Biochemist: What surface of the target does the binder cover?

Structural biologist: The target is an SCP2 domain-containing protein from Candidatus Bathyarchaeota. The binder covers hydrophobic side chains on its helices, along with a neighboring lysine-bearing strand and loops. The structures and binding outcomes here are all computed, not measured.

Biochemist: The target sequence is: MALIKTPKEFFEKILPKRFNPDKAKNIDIIVNIEILGKNGGRWVVIIKNKELKIKEMEHNSPSISLKINEKDYLDIINGKLGGEEAFFSGKIKFKGNISQALRLKDSGLF

The starting 88-residue minibinder, our first reference, is: MSRRRRETLEALRELGERVSEMRELNPNAGMEEVALYIKVLLMIKAKSDPKYRRILDRVTDEDLKRVYRKQAAGMDPEAALVAVLGDN

Backbone model:
Amino acid sequence: MALIKTPKEFFEKILPKRFNPDKAKNIDIIVNIEILGKNGGRWVVIIKNKELKIKEMEHNSPSISLKINEKDYLDIINGKLGGEEAFFSGKIKFKGNISQALRLKDSGLF
Amino acid sequence: MSRRRRETLEALRELGERVSEMRELNPNAGMEEVALYIKVLLMIKAKSDPKYRRILDRVTDEDLKRVYRKQAAGMDPEAALVAVLGDN
Repeated sequence: MALIKTPKEFFEKILPKRFNPDKAKNIDIIVNIEILGKNGGRWVVIIKNKELKIKEMEHNSPSISLKINEKDYLDIINGKLGGEEAFFSGKIKFKGNISQALRLKDSGLF
Repeated sequence: MSRRRRETLEALRELGERVSEMRELNPNAGMEEVALYIKVLLMIKAKSDPKYRRILDRVTDEDLKRVYRKQAAGMDPEAALVAVLGDN
């Protein structure tokens, strides 16, 4: 499988394909994601009613906010670094409720 | 100091750093959220690291409540973890 080269490629082309509505049944969340780096940016990911919306913007009232370095995020989405390991080691900075953050494991974001 | 105790203290220092950062980013986190955060960190790390497995195998919900209460009373997160979980 070809490696994902940029966060933009992931959010626009890969995440919609990875998203599994059946695993999102109990997910109702607005996630601001800031990726730091040359090809970084800000995305909002909205999961509600088993549907996924992604926009390159920042939501005013997110459920949680995540901040991650570009290299670390690319390693996660390419399978070189586990999402849980990244969370434990402090590579994923989060603001919000930890219970809601845990529900993201089945979202396809990591 | 024994190897096991040294390893426990190292794990608790690392956990303390993560708890300190989490609380700085989330100052309104209460007892249940802090306790869950610590348990989740232990569960994640215990998959590959025996020193965390040993802590996870003996930690109780009451231990985590005691850790939170010490922190709420002003104790540094690492110190609170050591006070409650630092004995082998």

What happens with Met22Tyr, in the binder's first helix, and Met43Glu, in its second?

Structural biologist: The pair is predicted to be beneficial and becomes the reference. Neither methionine has a steady target contact, nor does Glu43, but Tyr22 packs against target Phe94. Binder Arg18 also settles on target Gly90, away from the like charge of Lys93. The aromatic contact plausibly helps, though neither change is isolated.

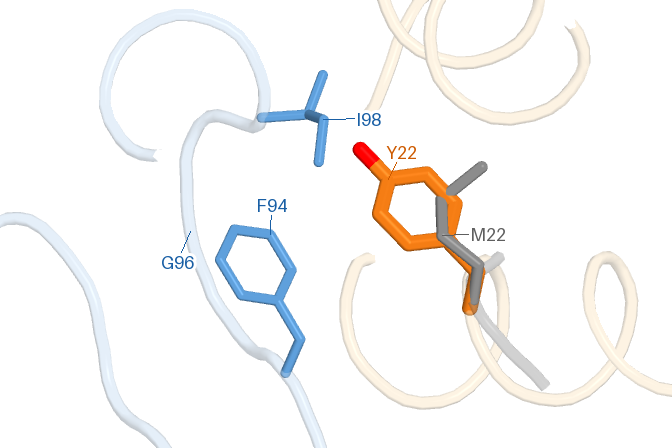
Met22Tyr beside target Phe94, Gly96 and Ile98, with the old side chain gray, the new one orange and target residues blue. Each close-up shows one of several predicted models, with close polar atoms joined by dashes; the description keeps to bonds found in a majority of the models.

Biochemist: What about Arg18Phe with Leu25Arg, both in the first helix?

Structural biologist: This is expected to be a much weaker binder. In the reference, Arg18 rests on target Ser89 and Gly90, and Leu25 on target Lys93 and Lys95. The variant has no reliable placement. Arginine between lysines could be repelled, but either change may be responsible.

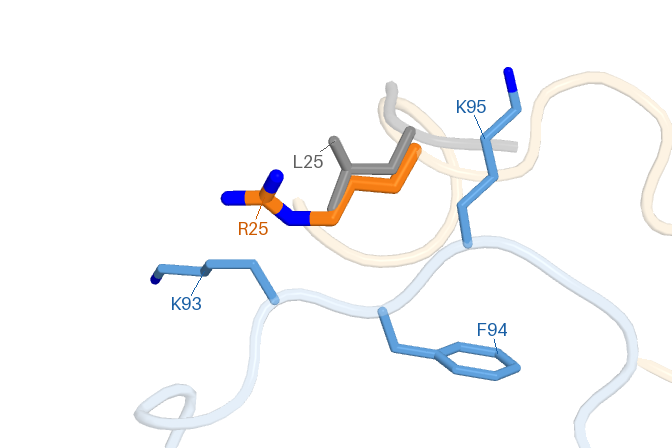
Leu25Arg with target Lys93, Phe94 and Lys95.

Biochemist: And Arg18Lys alone?

Structural biologist: It is computed to be strongly unfavorable. Lysine trades the packing on target Ser89 and Gly90 for a hydrogen bond to the Phe88 backbone, while binder Glu21 and Leu25 stop packing on target Lys93. Positive charge alone apparently cannot replace arginine's reach and flat tip.

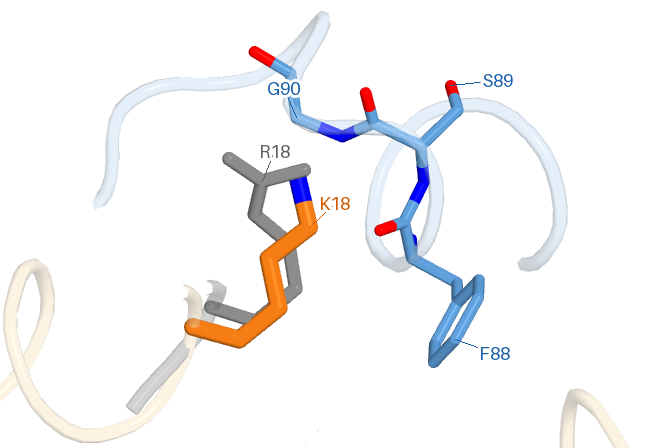
Arg18Lys with target Phe88, Ser89 and Gly90.

Biochemist: How does Tyr37Phe, in the second helix, fare?

Structural biologist: It is predicted to be neutral, so the reference stays. Either ring packs on target Phe87, suggesting the hydroxyl is dispensable. Elsewhere, binder Glu33 gains a hydrogen bond to target Asn97, and binder Leu36 leaves target Leu102.

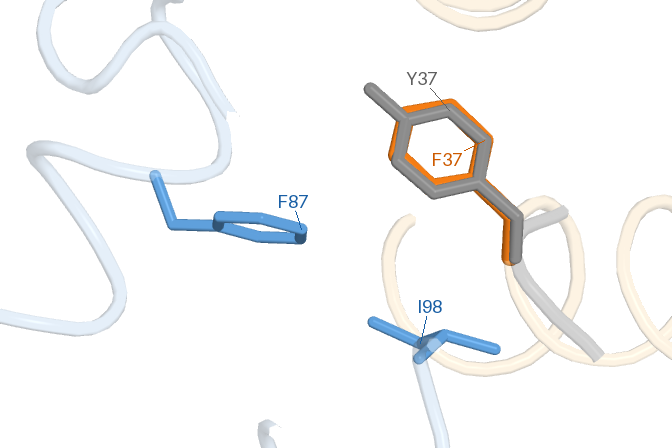
Tyr37Phe with target Phe87 and Ile98.

Biochemist: What of Arg18Met with Lys45Arg, which sits in the second helix?

Structural biologist: Together they are predicted to destabilize the complex greatly. Met18 lies on target Phe88 and Gly90 instead of Ser89 and Gly90. Position 45 goes from packing on Phe88 to hydrogen bonding with its backbone. Binder Leu41 and Tyr52 lose target Phe87 and Phe88, respectively, so disturbed hydrophobic packing may be the cost.

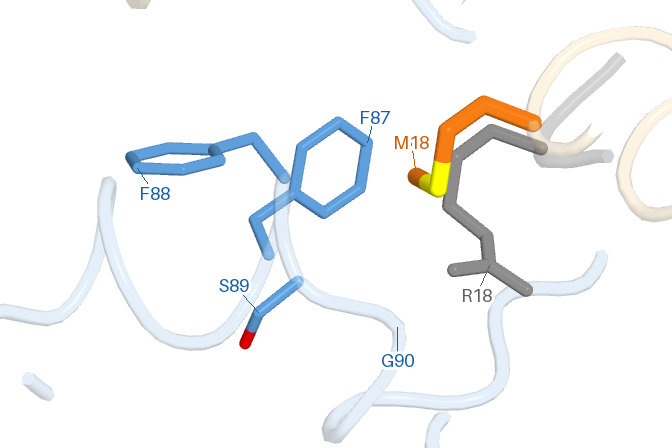
Arg18Met with target Phe87, Phe88, Ser89 and Gly90.

Biochemist: What does Leu41Val do in the second helix?

Structural biologist: We expect a weaker binder. Leucine packs against target Phe87 and Phe88, whereas the shorter valine only grazes them. Binder Tyr52 also loses Phe88. Leucine's reach seems necessary to fill this space.

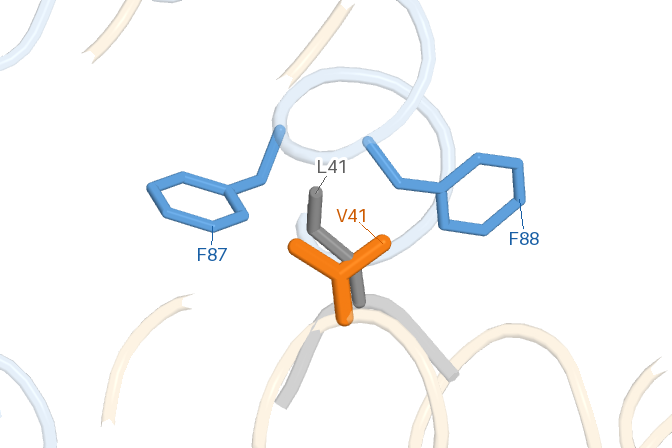
Leu41Val with target Phe87 and Phe88.

Biochemist: And Glu21Arg, in the first helix?

Structural biologist: That is predicted to be highly deleterious. Glutamate packs against target Lys93 and forms a salt bridge with it. Arginine puts a positive charge there instead, probably turning attraction into repulsion.

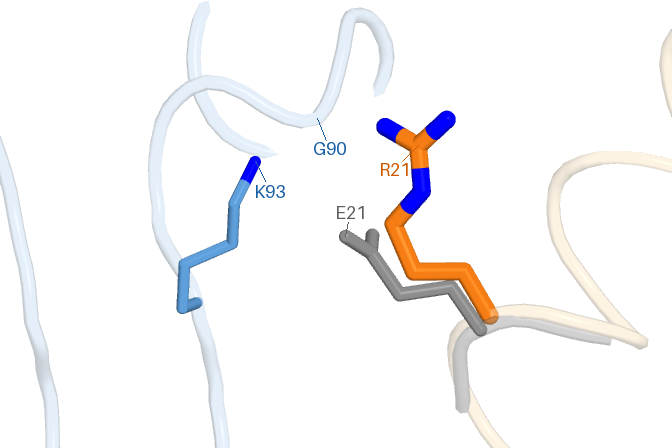
Glu21Arg with target Gly90 and Lys93.

Biochemist: How about Tyr22Phe?

Structural biologist: The predicted effect is neutral, and tyrosine stays. Phenylalanine also packs on target Phe94, so the ring appears to matter more than the hydroxyl. Binder Arg18 loses target Gly90 and binder Leu36 loses target Leu102, without evident cost.

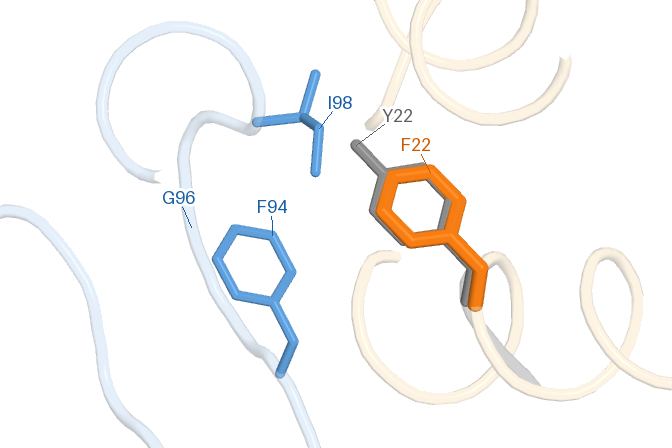
Tyr22Phe with target Phe94, Gly96 and Ile98.

Biochemist: What about Leu25Asp with Asn88Gln, at the binder's C-terminus?

Structural biologist: The combination is computed to be very unfavorable. Leucine's packing on target Lys93 and Lys95 gives way to aspartate's glancing contact with Phe94 and Lys95. Binder position 88 has no steady contact either way. The changes aren't separated, but I infer that covering the lysines' hydrocarbon stems matters more here than offering an opposite charge.

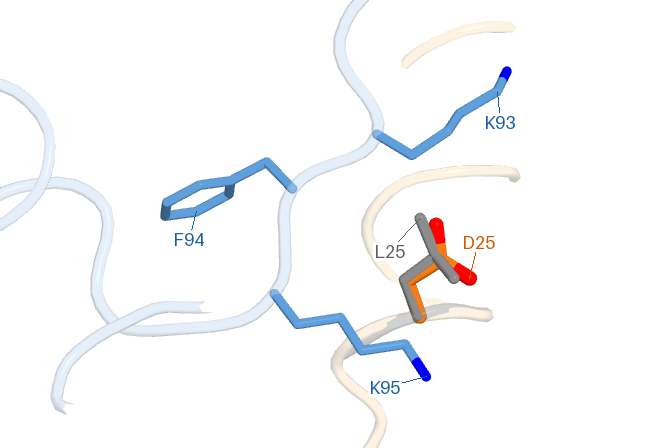
Leu25Asp with target Lys93, Phe94 and Lys95.

Biochemist: And Glu14His, in the first helix?

Structural biologist: It is predicted to stabilize the complex and joins the reference. Glutamate has no lasting target contact, while histidine packs on target Phe88 and hydrogen bonds to its backbone. A ring that can donate a hydrogen bond seems well suited to that spot.

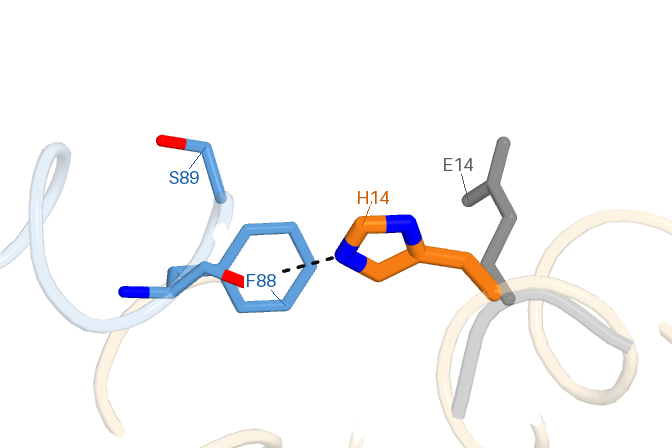
Glu14His with target Phe88 and Ser89.

Biochemist: What happens with Lys45Ile and, in the third helix, Tyr52Phe?

Structural biologist: The pair is predicted to be deleterious. In this reference, Lys45 forms a salt bridge with target Glu85 and packs on Phe88, and isoleucine keeps only the packing. Position 52 loses its own contact with Phe88. Either change could account for the result.

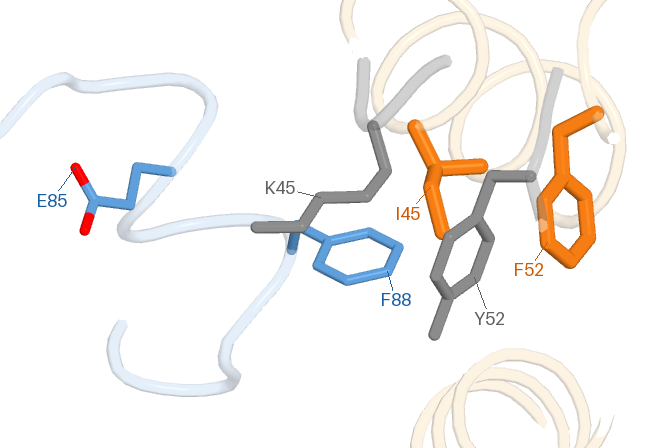
Lys45Ile and Tyr52Phe with target Glu85 and Phe88.

Biochemist: And Asp61Val, in the fourth helix?

Structural biologist: It is computed to be neutral and isn't kept. Neither residue steadily touches the target, which likely explains the indifference.

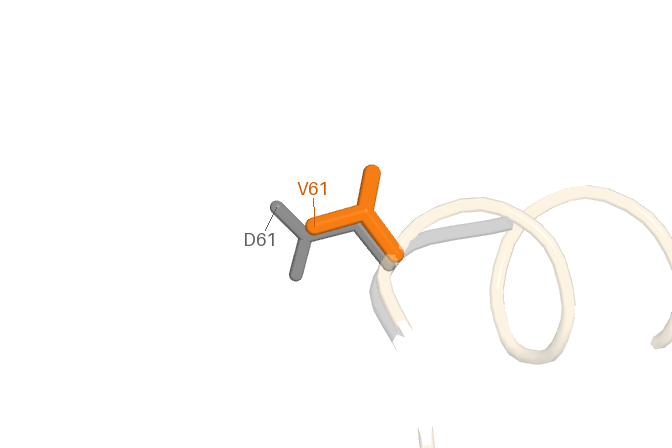
Asp61Val, with no target residue near enough to draw.

Biochemist: What does Lys45Tyr do?

Structural biologist: A far weaker binder is expected. Tyrosine packs on target Phe88 and hydrogen bonds to its backbone, but the salt bridge to Glu85 disappears. Binder His14 also loses its hold on Phe88, suggesting that the bulky ring displaces it.

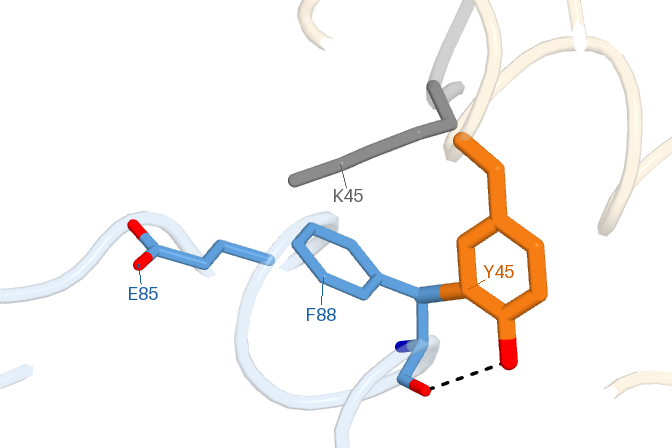
Lys45Tyr with target Glu85 and Phe88.

Biochemist: How does Leu41Val fare with His14 present?

Structural biologist: Here it is predicted to destabilize the complex severely. Valine keeps target Phe88 but loses Phe87, and binder His14 and Tyr52 stop packing on Phe88. Shortening this side chain seems to unsettle its neighbors too.

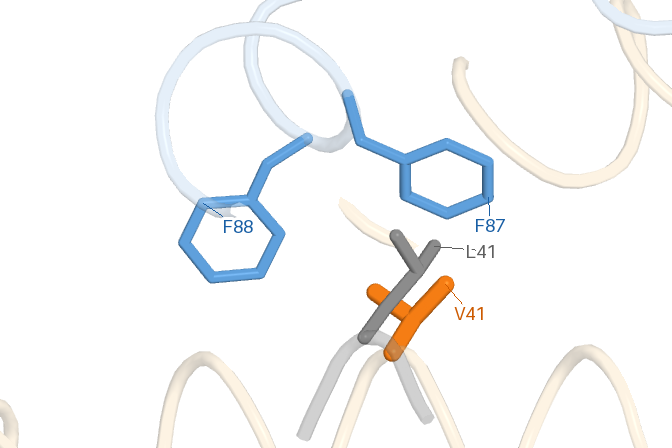
Leu41Val with target Phe87 and Phe88.

Biochemist: What about Tyr22Lys with Leu36Phe, in the second helix?

Structural biologist: They are computed to be strongly unfavorable. The reference has Tyr22 on target Phe94 and Leu36 on target Ile98 and Ser99, but the variant's position is too uncertain to assign contacts. Losing the ring at 22 or crowding at 36 could be the cause.

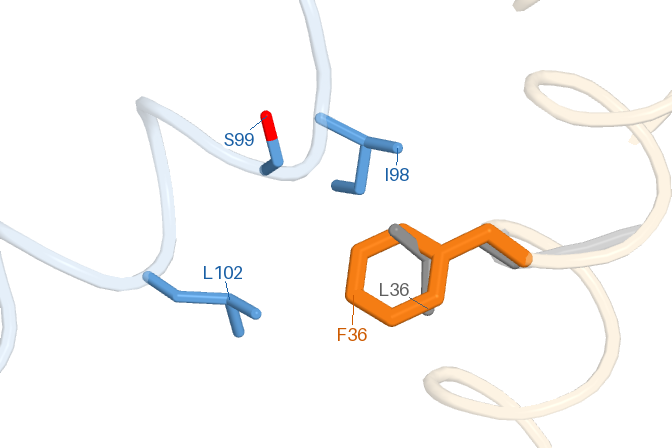
Leu36Phe, overlaid on the earlier design's pose, with target Ile98, Ser99 and Leu102.

Biochemist: And Tyr22Pro with Leu25Asn?

Structural biologist: This trial is predicted to be highly deleterious, and no dependable binding arrangement emerges. The changes remove the side chains covering target Phe94, Lys93 and Lys95, and proline may also disrupt the binder's first helix.

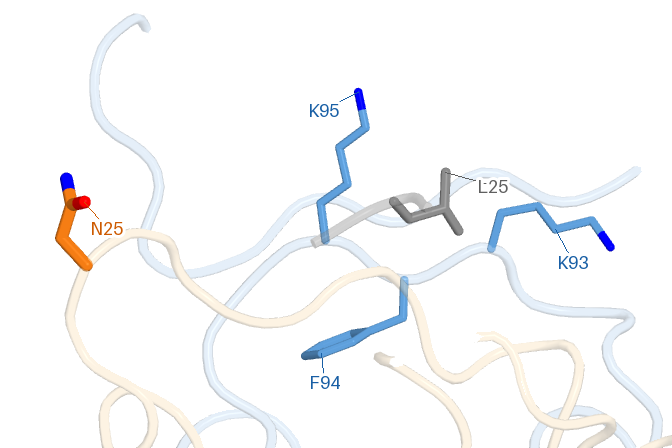
Leu25Asn, overlaid on the earlier design's pose, with target Lys93, Phe94 and Lys95.

Biochemist: What of Tyr22Trp with Lys45Arg?

Structural biologist: The variant is expected to be a weaker binder. Tryptophan still packs on target Phe94, and arginine keeps both the Glu85 salt bridge and the Phe88 packing. Binder Leu25 loses target Lys95, but binder Tyr37 and Ile44 gain packing, so the contacts don't clearly explain the result.

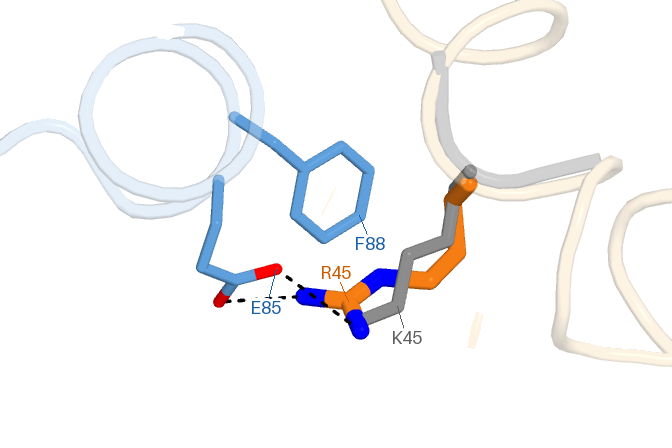
Lys45Arg with target Glu85 and Phe88.

Biochemist: And Lys45Gly?

Structural biologist: It is predicted to be beneficial and is carried forward. Glycine gives up the salt bridge to target Glu85 and hardly reaches Phe88, while binder Ile44 now packs on that ring. Ile44 does so in several unfavorable variants too, so this alone is no explanation. Removing the side chain may relieve crowding around Phe88.

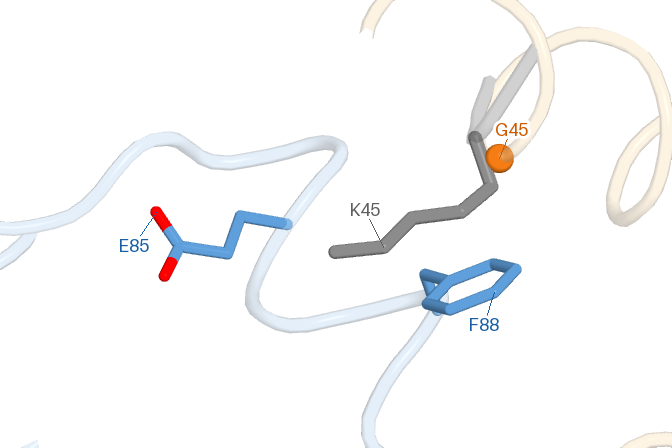
Lys45Gly with target Glu85 and Phe88.

Biochemist: Which design is best overall?

Structural biologist: The one combining Glu14His, Met22Tyr, Met43Glu and Lys45Gly. It is expected to be a much stronger binder than the starting design, and its interface is predicted with confidence.

Its sequence is: MSRRRRETLEALRHLGERVSEYRELNPNAGMEEVALYIKVLLEIGAKSDPKYRRILDRVTDEDLKRVYRKQAAGMDPEAALVAVLGDN

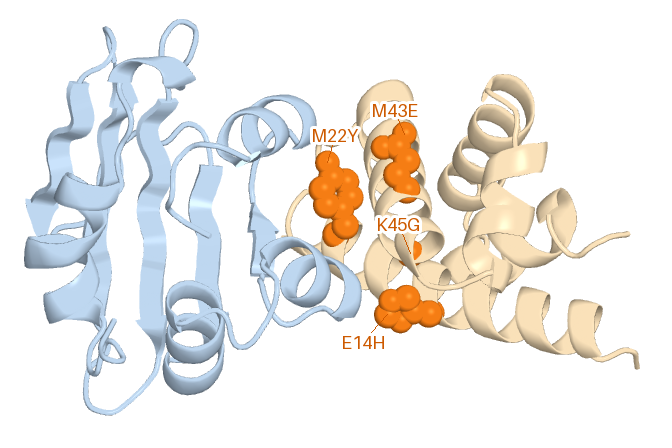
The whole final complex, with the target pale blue, the binder pale orange and side chains that differ from the start as orange spheres.

Biochemist: So what does this target want from a binder?

Structural biologist: The predictions favor close packing around target Phe87, Phe88 and Phe94. That means leucine at binder position 41, tyrosine or phenylalanine at 22 and 37, histidine at 14 and glycine at 45, supported by Ile44 and Tyr52. Along the first helix, they favor arginine at 18, glutamate at 21 to pair with target Lys93, and leucine at 25 across the lysine stems.

Binder Leu36 and Val40 cover target Ile98 and Leu102. Binder Asn26 hydrogen bonds to the target backbone, Glu33 to target Asn97, and Lys47 pairs with target Glu84, though none of these is tested alone.

The predictions argue against positive charge at 21, a shorter side chain at 41, a bulky ring at 45 and replacing Arg18. Polar residues at 25 and nonaromatic ones at 22 also look risky, on the evidence of paired changes only.